The starting design is a 79-residue minibinder that lays two helices against a cystatin domain-containing protein from Microgastrinae wasps. All structures and binding outcomes here come from computation, not experiment.

Target: MLDQSSDPPKSGGIKKVSVDSPEVKNYAEQGLRKLSSTHGSTNELILTEIISATYQTVAGSLHKIHVKYGESNCPKGQFSEASTLAENSPIKECLISVWSRPWIKENPLEINIKLLED

Starting design: NNYSREQLIQMVQELAAALILLLIDREHEDEDNPENQEIVDLIDQLGATIMALQSDPGVDFREVMRFYRRTMRDYRRLQ

Binder helix 1 crosses the target's strands, contacting L62, S97 and W99, while helix 2 meets the target loop residues S11, G12 and A59. Both helices touch target V58 and W103. Each variant is compared with the reference, the best design so far, and mutated residues are always the binder's.

L21→A + I43→P replaces a helix 1 leucine that grazes target N112 and a helix 2 isoleucine resting on target V58. The pair is predicted to be severely damaging. No reliable pose emerges. Proline probably disrupts helix 2, although the alanine may contribute.

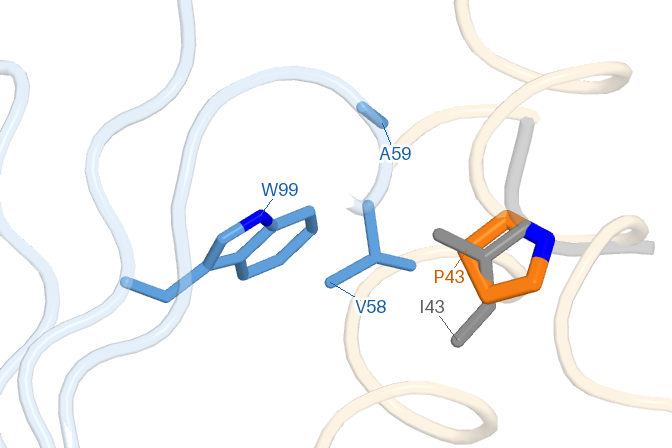
I43→P, overlaid on the reference pose near target V58, A59 and W99, with the old side chain gray, the new one orange and target residues blue. Only one of the repeated predictions is pictured each time, with dashes for its possible hydrogen bonds; a bond that most other predictions lack is treated as absent in the text.

I20→V + I50→V shortens two isoleucines, the first against target V58 and W99, the second against target W103. Heavy damage to binding is predicted. V20 trades target V58 for L62, and V50 still reaches W103, but binder Q13 loses its hydrogen bond to that tryptophan. Smaller side chains may fill the interface less well.

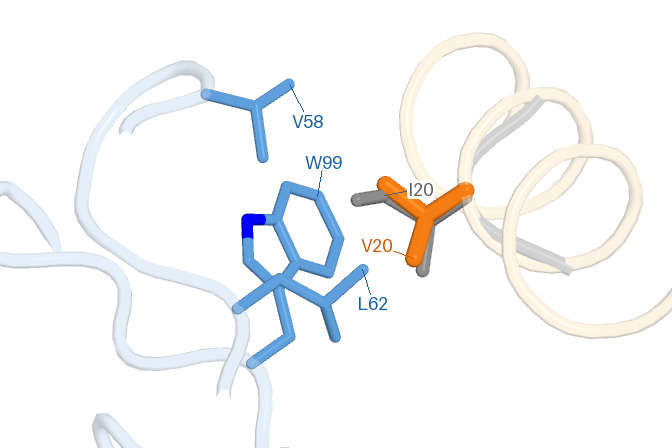
I20→V beside target V58, L62 and W99.

L23→K alters a helix 1 residue that touches target V58 and hydrogen-bonds through its backbone to target K64. It is predicted to be highly damaging, leaving the binder's placement uncertain. A positive charge plausibly fits poorly between a valine and another lysine.

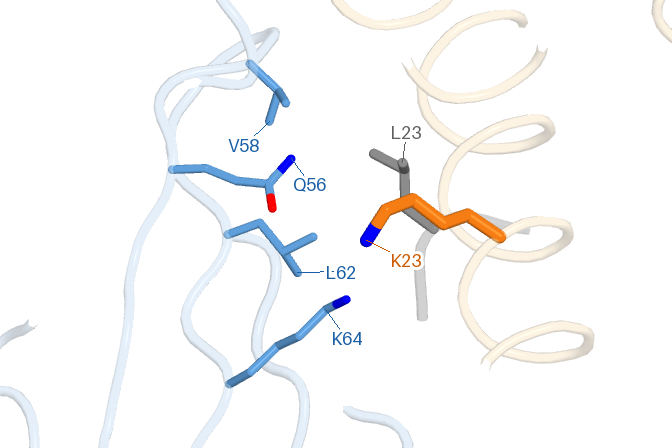
L23→K with target Q56, V58, L62 and K64.

M51→L changes a helix 2 methionine in marginal contact with target W103. The prediction is that it is tolerated. Leucine sits more fully against the ring without evident benefit, so methionine stays.

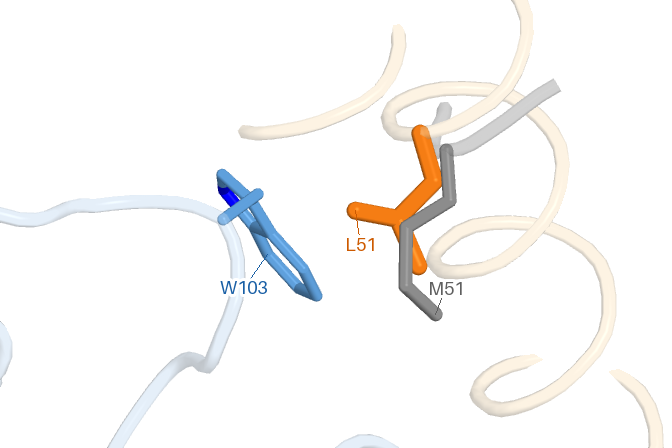
M51→L next to target W103.

Q37→L removes a helix 2 glutamine that hydrogen-bonds to the backbone of target S11. Predicted binding is essentially unchanged, and the mutation is not kept. L37 has no stable partner and binder L23 slips off target V58, so neither original contact seems essential.

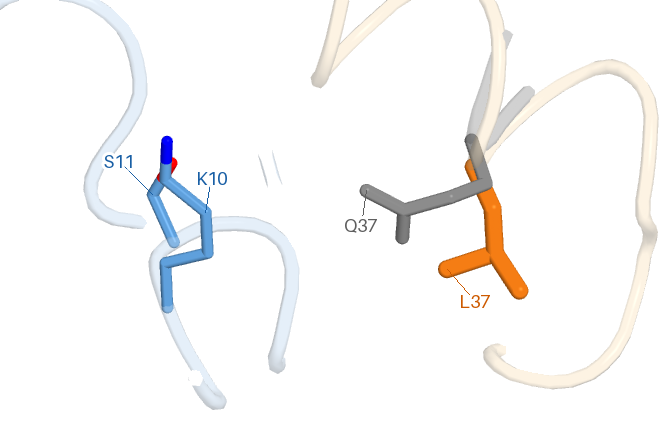
Q37→L near target K10 and S11.

I50→M, on its own, replaces the isoleucine lying against target W103. This variant is predicted to be strongly damaging. Methionine only brushes the ring, and the hydrogen bond from binder Q13 disappears. With the valine variant, this suggests that isoleucine's shape helps seat the tryptophan.

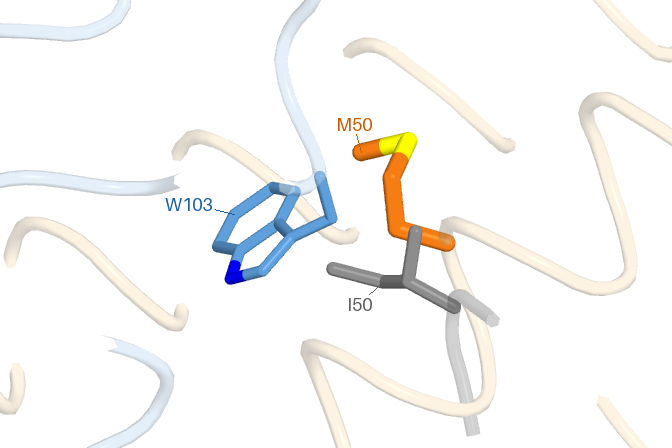
I50→M beside target W103.

L21→I swaps the leucine that skims target N112 for its isomer. The swap is predicted to be neutral and is not adopted. I21 remains peripheral. Binder H28 gains target L95 and L116, and binder E29 pairs with target K114, but binder L23 leaves target V58, perhaps offsetting those gains.

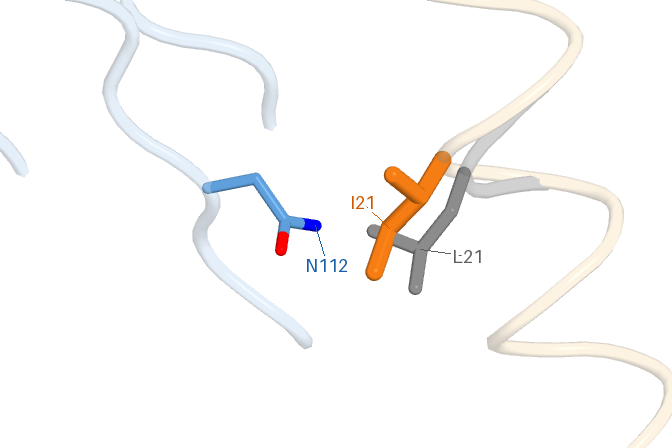
L21→I near target N112.

A16→M + I20→V enlarges a helix 1 alanine facing target W99 and trims the isoleucine on target V58 and W99. Together they are predicted to be damaging. M16 reaches target W99 and W103, but V20 keeps only W99, and binder Q13 loses its hydrogen bond. Added bulk at 16 apparently does not replace that removed at 20.

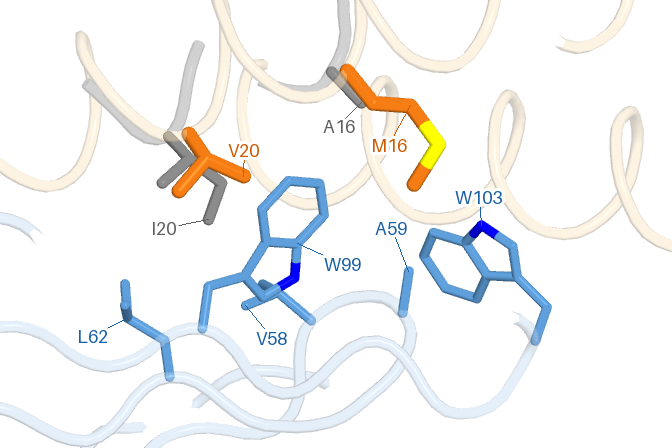
A16→M + I20→V among target V58, A59, L62, W99 and W103.

I20→V + G47→I combines the same trimming with replacement of a helix 2 glycine lying close to target A59 and W103. The predicted damage is large. I47 contacts target A59, W99 and W103, yet binder Q13 and I50 lose their hydrogen bond and packing, respectively, with W103. Crowding may be responsible, though V20 also gives up target V58.

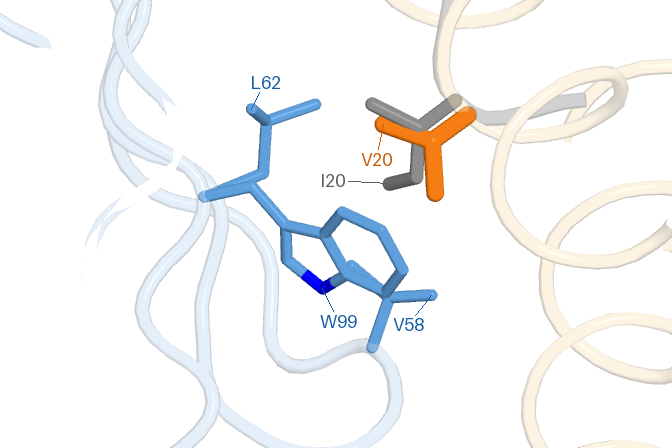
I20→V with target V58, L62 and W99.

I43→T puts a smaller, polar residue in place of the isoleucine on target V58. It is predicted to be damaging. Threonine makes only faint contact with target V58 and A59. Binder A17 gains target W99, but binder L23 loses V58 and binder D44 its hydrogen bond to A59. This site probably needs a substantial hydrophobic group.

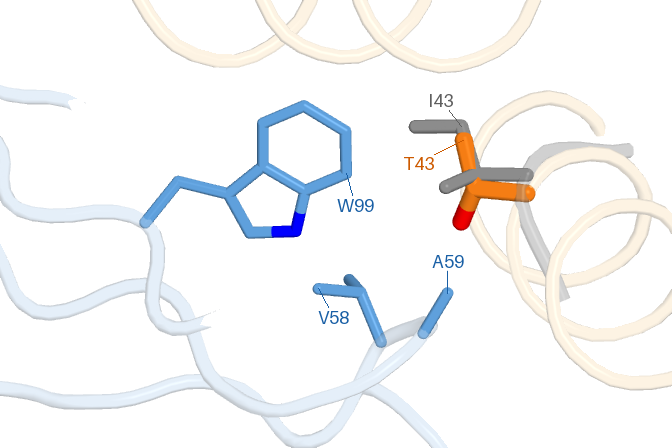
I43→T near target V58, A59 and W99.

E27→I replaces a helix 1 glutamate that lightly touches target K114. The change is predicted to be very damaging. I27 finds no lasting contact, and binder V40 separates from target G12. These small differences do not explain so large an effect.

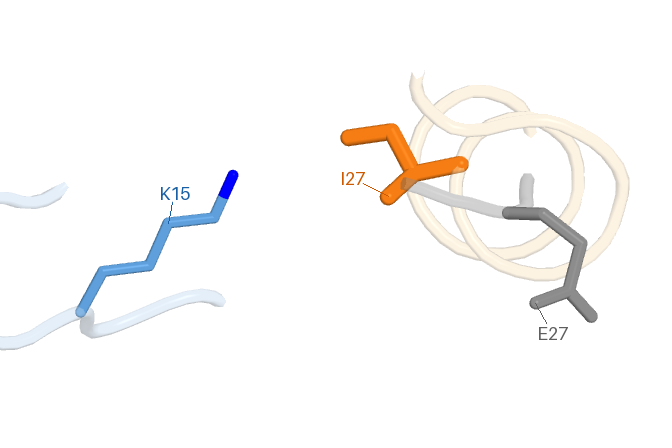
E27→I near target K15, with the reference binder overlaid on the variant's pose.

Q37→Y + G47→F introduces aromatic rings at the glutamine bonded to target S11 and the glycine near target A59 and W103. Severe damage is predicted. Y37 merely skirts target residues 10–13. F47 contacts target A59, W99 and W103, while binder Q13 and I50 lose the same W103 interactions as with I47. That recurrence points to crowding at 47, although neither variant isolates it.

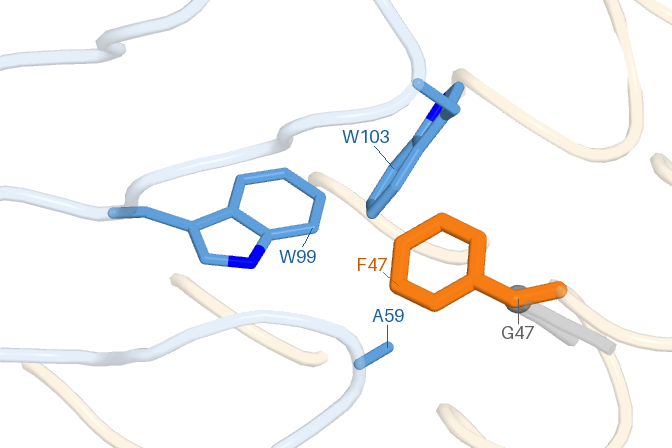
G47→F against target A59, W99 and W103.

Q13→E + A17→R places charges on helix 1, where the glutamine touches and hydrogen-bonds to target W103 and the alanine grazes target W99 and E110. The pair is predicted to be advantageous and becomes the reference. E13 preserves both W103 interactions and forms a salt bridge with target R101, while R17 lies along target E110 and forms another. Each also has a like charge nearby, but the attractions appear to prevail. Their separate contributions are unknown.

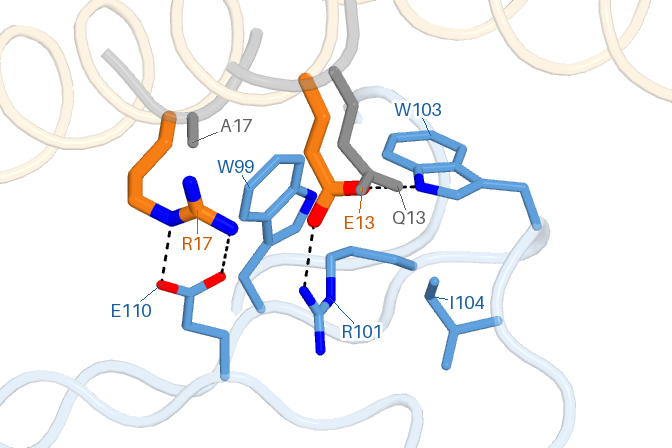
Q13→E + A17→R with target W99, R101, W103, I104 and E110.

I20→M changes the isoleucine that, in the new reference, touches target V58, L62 and W99. It is predicted to be advantageous and is carried forward. Methionine keeps these partners while the surrounding contacts shift. Binder L21 gains target N112, binder D25 forms a salt bridge with target K114, and binder E27 meets target I14. Meanwhile, binder A16 leaves target W99, and binder L23 leaves target V58 and K64. The longer, flexible side chain may let helix 1 settle more favorably.

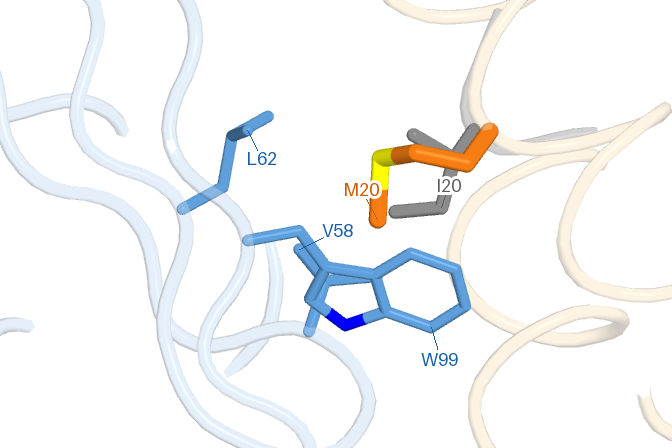
I20→M among target V58, L62 and W99.

I24→L + E27→M replaces a helix 1 isoleucine on target L62 and S97, and the glutamate that now touches target I14, hydrogen-bonds to target Q56 and pairs with target K64. The combination is predicted to be tolerated, with no gain, and is set aside. L24 adds target N112, M27 rests against target K64, and binder I43 reaches target W99. This packing may compensate for the lost contacts of binder L21 and E27 and the lost salt bridges of binder E13 and D25.

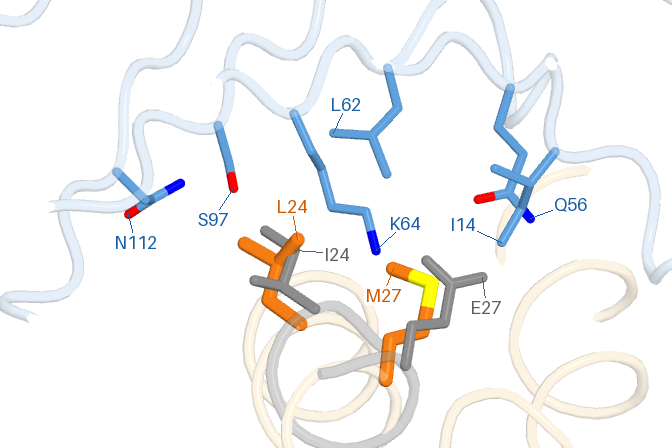
I24→L + E27→M with target I14, Q56, L62, K64, S97 and N112.

E31→V alters a binder loop residue lying against target I14. Little change in binding is predicted, so glutamate remains. Valine hardly reaches I14, suggesting that this contact contributes little.

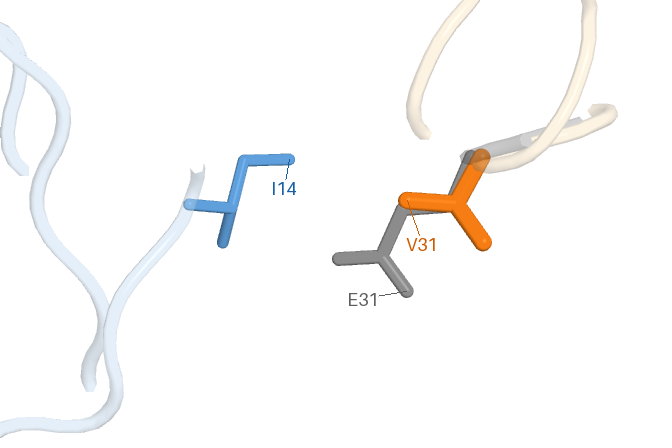
E31→V beside target I14.

The best design overall carries Q13→E + A17→R + I20→M. It is predicted to bind far better than the starting design, and its interface is modelled with confidence.

Final design: NNYSREQLIQMVEELARALMLLLIDREHEDEDNPENQEIVDLIDQLGATIMALQSDPGVDFREVMRFYRRTMRDYRRLQ

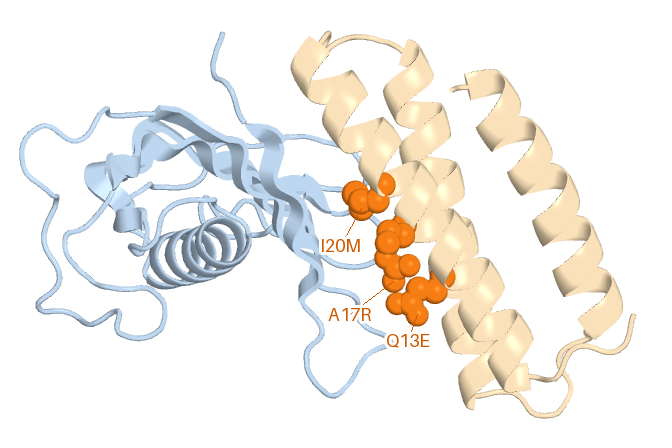
The final complex, with the target pale blue, the binder pale orange and side chains that differ from the start as orange spheres.

The predictions favor a hydrophobic center over target V58, L62 and W99, with methionine at binder position 20, isoleucine at 43, and isoleucine or possibly leucine at 24. At target W103, they favor isoleucine at 50 and a hydrogen-bonding side chain at 13. Around this center they favor complementary charges: binder E13 and R17 together opposite target R101 and E110, with binder D25 and E27 facing target K114 and K64 in the final model. Binder positions 21, 31, 37 and 51 each accept the substitution tried alone.

The predictions argue against lysine at 23, isoleucine at 27, threonine at 43 and methionine at 50. Valine at 20 or 50, proline at 43 and bulk at 47 are also suspect, though they appear only in combinations. Extra contacts are not enough in themselves: every variant that loses the hydrogen bond from binder position 13 to target W103 is predicted to bind worse.